# Nanobody variants against a DUF1849 family protein

A phenylalanine on a target loop lies among the CDR2 side chains of the starting binder, a 126-residue nanobody. The target is a DUF1849 family protein from Roseobacteraceae. Every structure and outcome here is a computed view of the interface, not a measurement.

Target sequence: MANALQAGLRVAACALAIGAGSARAETIEVPEGCEAFLTVQQKGCGVSHYWRCDAAPEEAVWEVHYDADGAFSLSVYDREFQWLDSQYFRDGTREFLTGEAPDPASLGELLETGRDSYAFVIREQGPDGIRDVVHQGYDALTGRTVTIDGVELLETEFSSTAMDAASGEEIFAVAGNQYVLAEERLFFLGPDQYLRDGEEISNDFSPVKFIRPGQPGFADMTPLYGCNTAEEIAFRQGSMGPWR

Starting nanobody: QVQLQESGGGLVQPGGSLRLSCAASGFTFSDHNMYWVRQAPEKGLEWVSTIHWFGGLKYYKDSVKGRFTVSRDNAKNTLYLQMNSLKPEDAAQYYCAKGPEFSMNVYGEILNSDYRGQGTQVTVSS

Here is the predicted structure of the unmutated complex.
Amino acid sequence: MANALQAGLRVAACALAIGAGSARAETIEVPEGCEAFLTVQQKGCGVSHYWRCDAAPEEAVWEVHYDADGAFSLSVYDREFQWLDSQYFRDGTREFLTGEAPDPASLGELLETGRDSYAFVIREQGPDGIRDVVHQGYDALTGRTVTIDGVELLETEFSSTAMDAASGEEIFAVAGNQYVLAEERLFFLGPDQYLRDGEEISNDFSPVKFIRPGQPGFADMTPLYGCNTAEEIAFRQGSMGPWR
Amino acid sequence: QVQLQESGGGLVQPGGSLRLSCAASGFTFSDHNMYWVRQAPEKGLEWVSTIHWFGGLKYYKDSVKGRFTVSRDNAKNTLYLQMNSLKPEDAAQYYCAKGPEFSMNVYGEILNSDYRGQGTQVTVSS
């Protein structure tokens, strides 16, 4: 599934971990008429918070993502988890669905048939100008269920390409696995591999913890897992990855 | 009814400071991007700064970055602009403006906004 985090990550530079402040963890505040319902701590030093609102778009889910440097992005998806809109906070870049998608994402079709193809156009609008990006790909259930933090998830495989609409040139291709929490109608990132300009980049931003209202860490802005900070020194060598 | 009232303008020498305020009413202040724009005589409106409805994230025109600081107090429904190291080219009528609810657009709709105050004049003596 192409989504805001995958699109944003194709341009992500290294972010240095910032030393923890002495203040207590701060929590997000959602708009009036909205209710936060899930916090997800992820591998790769990220945390996302999800909320729903009474107002339009109906049944949309909002996601804010924090990384080691603070607020990274705010995104909106419809009930089918079709990517509608994103803002990247560091430079104010906006990415949003333009026109009607020829083949919008359909979580319903994925769940009913085991496969969903999609094609849609995202407009990137930022300080360097405007570009339309054609996203095309598919999601497929692998038939496996994965349990993370006691939560059962449907595993998917996916493949997607992003192409400059004006030139027809491929910007990137990405393939790998994602996870679906069917009762919340959410996708989460899993292990994937990008191909851009002949370079292959592997990521794994899989969930680590699922935190509900009333539980410790709910709405907490601070990512906790896979952060390259002083605390990470306690994670010795070994299984931390090939680039030690 | 949406109302925006700017204040805090005045005459200042080059290098001086001013703090502008914008009192807002008639809408849920915390749900909207707020903007500062300015207009010098016989010139068009110019975007100066934006403060986001989410988390109060701040954006500035390059020529004022490092000299101006935008802030908001959602409990008081008030927007502020602290202007330091003022230059003659900063002289203008300054307006606050309101964006649409939950807008994802930092720059785009502010020049077409129907919701600006009457403005406050900033004059920098030559």

Numbering is sequential along each chain and follows no antibody scheme. The loop residue is target Phe89, met by binder His52, Phe54, Leu57 and Tyr59. Nearby target strands present hydrophobic Trp51, Trp62, Val64 and Leu74, along with polar Asp85, Gln87 and Arg94. Each candidate adds one binder mutation to the parent, the best design so far.

## Ile110Gln

Against the target, the Ile110Gln form is predicted to perform on a par with the parent. Neither side chain at this CDR3 position makes lasting contact with the target, which may be why added polarity matters little. The parent keeps Ile110.

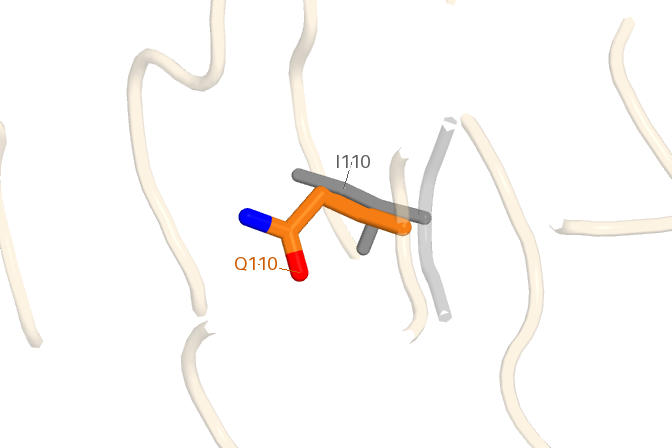
Ile110Gln, with the old side chain gray and the new one orange; target residues, blue in other close-ups, are too distant to draw. Throughout, dashed lines are the polar contacts of just the one model drawn; a bond that most other predictions lack is treated as absent in the text.

## Leu57Pro

With Leu57Pro applied, predicted binding is greatly reduced. In CDR2, Leu57 rests against target Ala71 and Phe89, whereas the proline variant cannot be placed reliably. Proline has less reach and no backbone NH, so it may both lose this packing and distort the backbone. Leu57 stays.

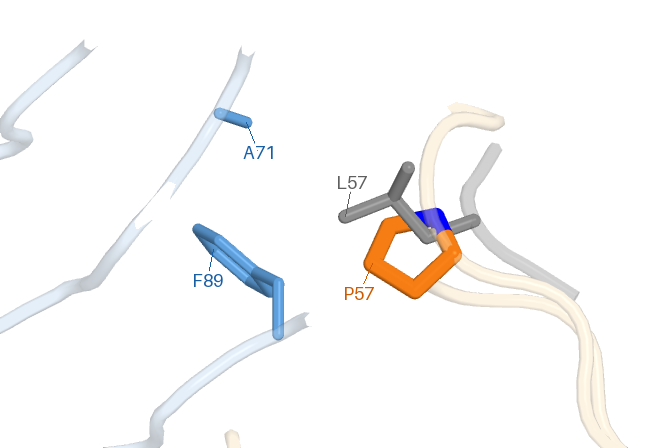
Leu57Pro laid onto the parent's pose, beside target Ala71 and Phe89.

## Asp31Asn

Taken on its own, Asp31Asn appears to favor binding in the prediction. Asp31 in CDR1 only grazes target Pro31, while asparagine hydrogen-bonds to the backbone of target Glu32. A neutral amide that can donate a hydrogen bond plausibly suits this acidic loop better than a carboxylate. Binder Thr28, Trp53 and Phe102 also gain contact with target Glu32, Trp51 and Trp62, respectively. This candidate becomes the parent.

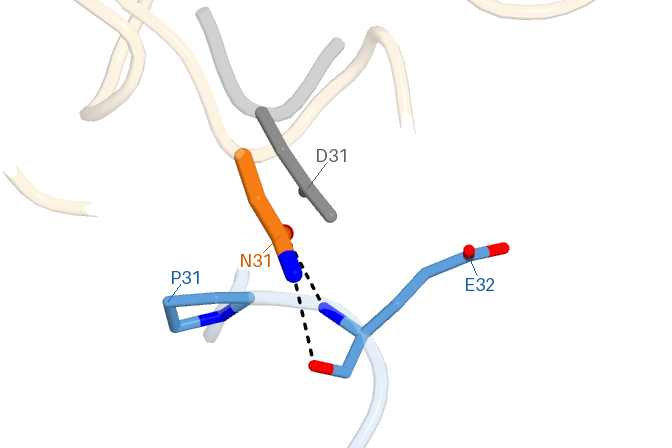
Asp31Asn with target Pro31 and Glu32.

## Met104Asn

The Met104Asn form is predicted to perform far worse than the parent. Met104 in CDR3 lies across target Trp62, Leu74, Ser75, Asp85, Gln87 and Arg94. With asparagine, no dependable complex emerges. A short, polar amide probably cannot cover the tryptophan and leucine as methionine does. The mutation is dropped.

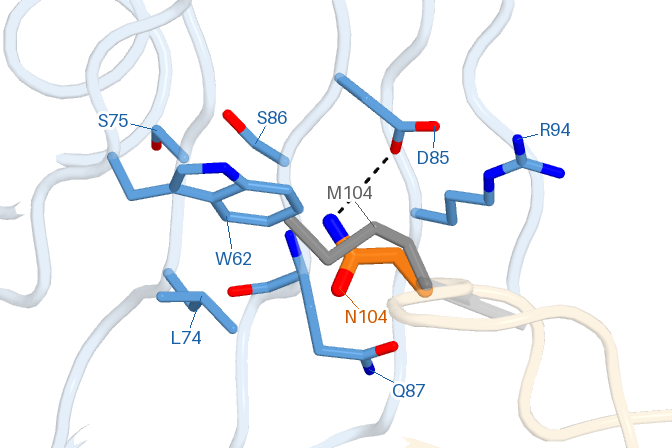
Met104Asn among target residues including Trp62, Leu74, Gln87 and Arg94.

## Lys58Thr

With Lys58Thr applied, binding is expected to be enhanced. Neither residue at this CDR2 position engages the target consistently, so contacts do not explain the gain. Threonine favors extended backbones and might steady the neighboring binder residues Leu57 and Tyr59. The mutation is carried forward.

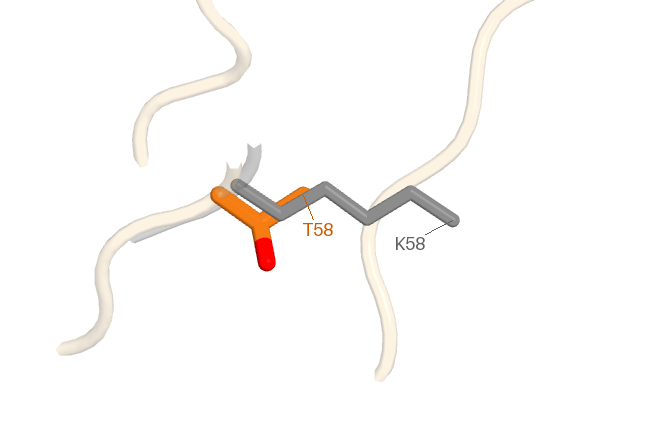
Lys58Thr, with no target residue near enough to draw.

## Asn105Glu

On its own, Asn105Glu appears to disfavor modelled binding. Asn105 in CDR3 leans on target Arg94 and hydrogen-bonds to it. Glutamate instead forms a salt bridge with that arginine and a hydrogen bond to target Gln125.

Elsewhere, binder Tyr59 gains a hydrogen bond to target Gln87 but leaves target Gly92. Binder Met104 picks up target Ser75, and binder His52 loses its packing against Gln87. These shifts, or the cost of desolvating a charge, may outweigh the salt bridge. Asn105 stays.

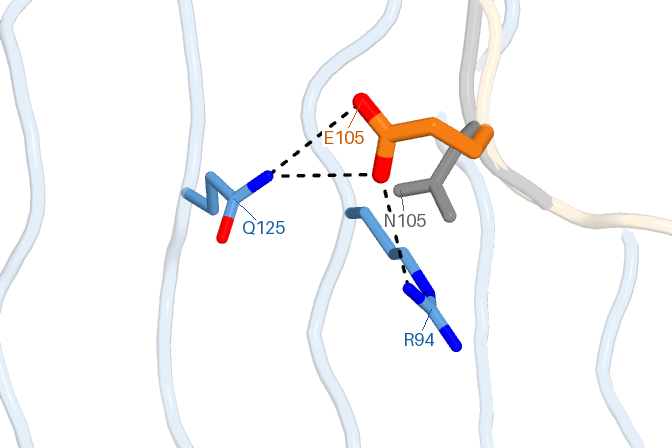
Asn105Glu with target Arg94 and Gln125.

## Met104Val

Against the target, the Met104Val form is computed to fare far worse than the parent. Methionine reaches target Trp62, Leu74, Asp85, Ser86, Gln87 and Arg94, but the valine variant finds no convincing placement. Valine is nonpolar and asparagine polar, so their shared result suggests that this position needs length and flexibility. Met104 is retained.

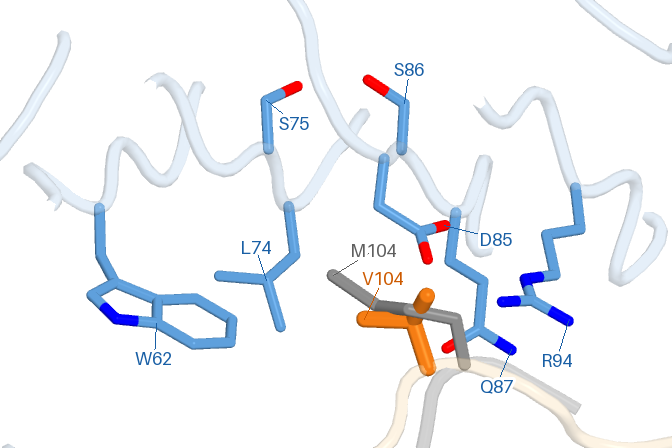
Met104Val among target residues including Trp62, Leu74, Asp85 and Arg94.

## Glu109Asp

With Glu109Asp applied, predicted binding is maintained. The mutation shortens a CDR3 side chain while keeping its charge, and neither acid holds a contact with the target. Binder Tyr107 newly touches target Asp91, without evident benefit. The parent is unchanged.

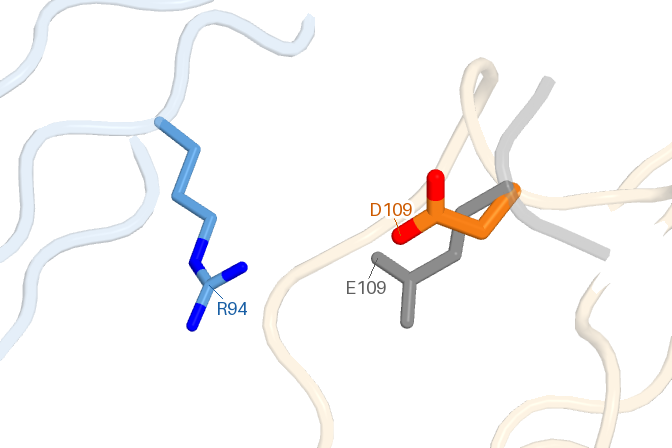
Glu109Asp with target Arg94 nearby.

## Phe102Arg

Taken alone, Phe102Arg is predicted to disfavor binding strongly. The ring of Phe102 in CDR3 sits against target Pro31 and Trp62. With arginine, the binder's position becomes uncertain, probably because a charged group is costly to bury against these nonpolar rings. Phe102 stays.

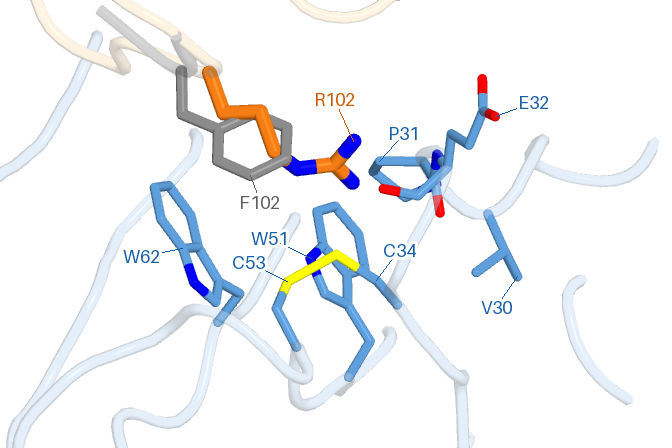
Phe102Arg laid onto the parent's pose, near target Pro31, Cys34, Cys53 and Trp62.

## Trp53Tyr

The Trp53Tyr form performs far worse than the parent in the prediction. Trp53 in CDR2 spans target Pro31, Trp51, Trp62 and Leu74, of which tyrosine keeps only Pro31. Binder Val106 gains target Gln87, but binder His52 and Met104 lose packing against target Gln87 and Trp62, respectively, and binder Asn105 loses its hydrogen bond to target Arg94. The smaller ring seems to underfill the patch and loosen its surroundings. The mutation is dropped.

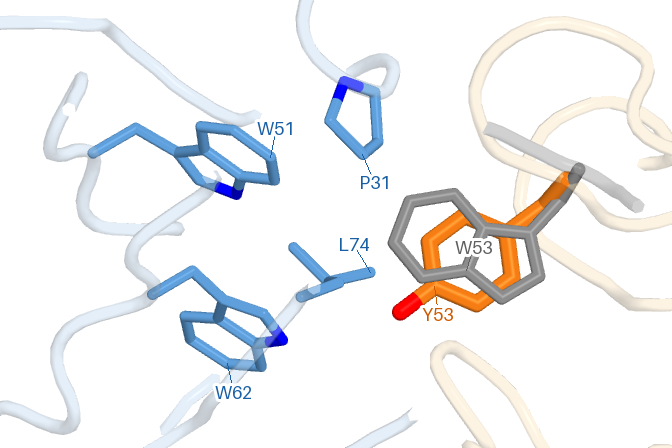
Trp53Tyr with target Pro31, Trp51, Trp62 and Leu74.

## Trp53Val

With Trp53Val applied, binding is expected to fall sharply. The indole's span from target Pro31 to Leu74 gives way to a complex too uncertain to interpret. Together with tyrosine, valine suggests that neither aromaticity nor hydrophobicity suffices without tryptophan's breadth. Trp53 is retained.

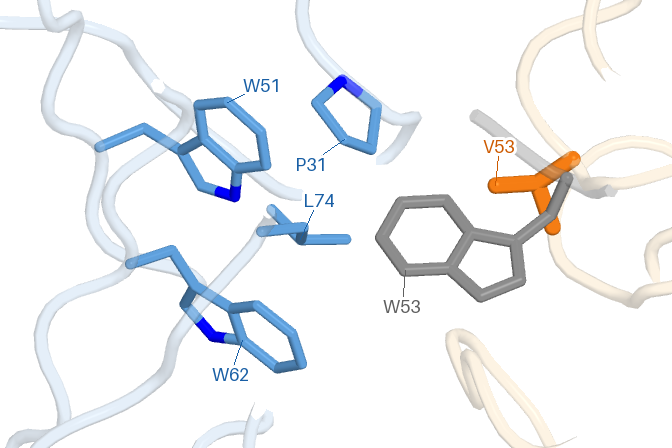
Trp53Val laid onto the parent's pose, with target Pro31, Trp51, Trp62 and Leu74.

## Phe102Ile

By itself, Phe102Ile appears to disfavor computed binding. Isoleucine keeps phenylalanine's contacts with target Pro31 and Trp62, and binder Asn31 also gains Pro31, so the contacts alone do not explain the decline. A flat ring may fit better than a branched chain. The loss is milder than with arginine, consistent with a nonpolar site. The parent keeps Phe102.

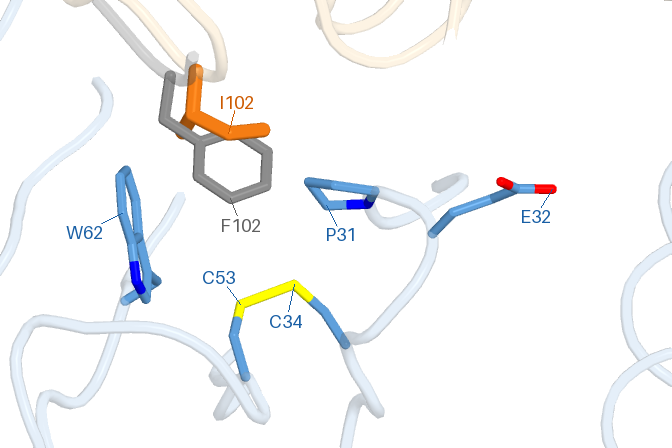
Phe102Ile with target Pro31, Glu32, Cys34, Cys53 and Trp62.

## Phe54His

Against the target, the Phe54His form is predicted to do far worse than the parent. Phe54 in CDR2 nestles among target Ile28, Trp51, Val64 and Phe89, while histidine yields no trustworthy arrangement. Its smaller, more polar ring is likely a poor match for these hydrophobic neighbors. Phe54 stays.

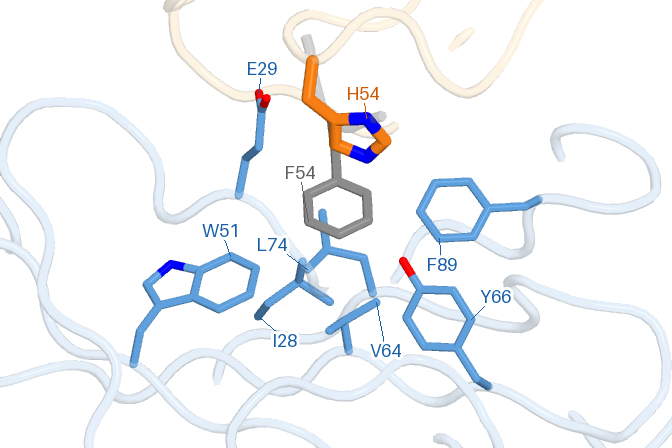
Phe54His laid onto the parent's pose, near target Ile28, Trp51, Val64, Tyr66 and Phe89.

## Thr28Val

With Thr28Val applied, modelled binding is maintained. Both side chains at this CDR1 position lie against target Glu32. They are similar in shape, so threonine's hydroxyl seems to contribute little. The mutation is not carried forward.

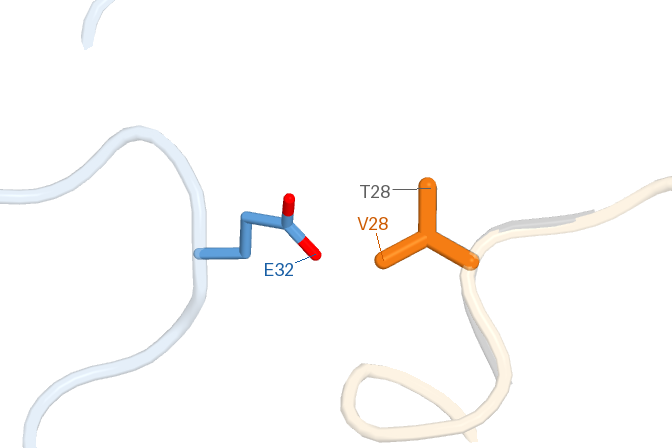
Thr28Val beside target Glu32.

## Leu57Ile

Taken on its own, Leu57Ile is predicted to favor binding. Both isomers touch target Phe89, and binder Tyr107 gains contact with target Asp91. That contact also appears with the neutral Glu109Asp, so it is unlikely to be the whole explanation. Isoleucine may support an extended CDR2 backbone while keeping nonpolar reach that proline lacks. This candidate becomes the parent.

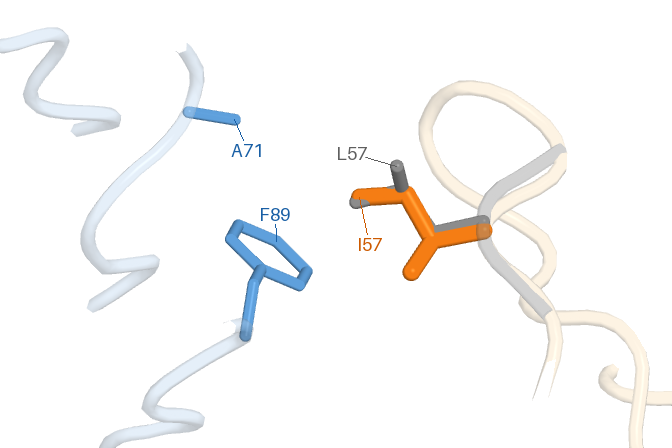
Leu57Ile with target Ala71 and Phe89.

## What this target wants from a binder

The best design overall combines Asp31Asn, Lys58Thr and Leu57Ile. It is predicted to bind far better than the start, and its interface is modelled with confidence.

Final nanobody: QVQLQESGGGLVQPGGSLRLSCAASGFTFSNHNMYWVRQAPEKGLEWVSTIHWFGGITYYKDSVKGRFTVSRDNAKNTLYLQMNSLKPEDAAQYYCAKGPEFSMNVYGEILNSDYRGQGTQVTVSS

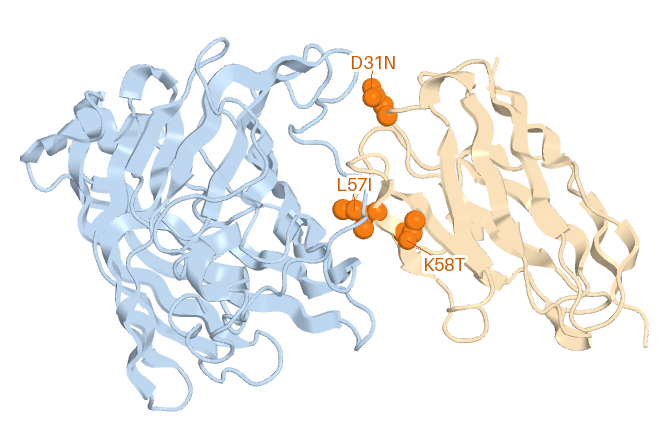
The final complex, with the target pale blue, the binder pale orange, and the Asp31Asn, Lys58Thr and Leu57Ile side chains as orange spheres.

The predictions favor a core of large hydrophobic side chains from CDR2 and CDR3. Binder Trp53 supplies a broad ring over target Pro31, Trp51, Trp62 and Leu74. Binder Phe54 fits among target Ile28, Trp51, Val64, Tyr66 and Phe89, and binder Phe102 covers target Pro31, Cys53 and Trp62. The long, flexible binder Met104 reaches from target Trp62 to Arg94.

Around that core, the predictions favor neutral amides over the acids tried: Asn31 for the backbone of target Glu32, and Asn105 for target Arg94. Binder His52, Tyr59 and Tyr107 add modelled hydrogen bonds to target Gln87, the Phe89 backbone and the Asp91 backbone, respectively, although no candidate tests them. The β-branched Ile57 and Thr58 are preferred in CDR2, possibly for backbone support. Binder positions 28, 109 and 110 tolerate the mutations tried.

The predictions argue against shrinking the core side chains, making them polar or charged, and placing proline at position 57. They also caution against counting a new salt bridge as a gain before checking how the rest of the interface responds.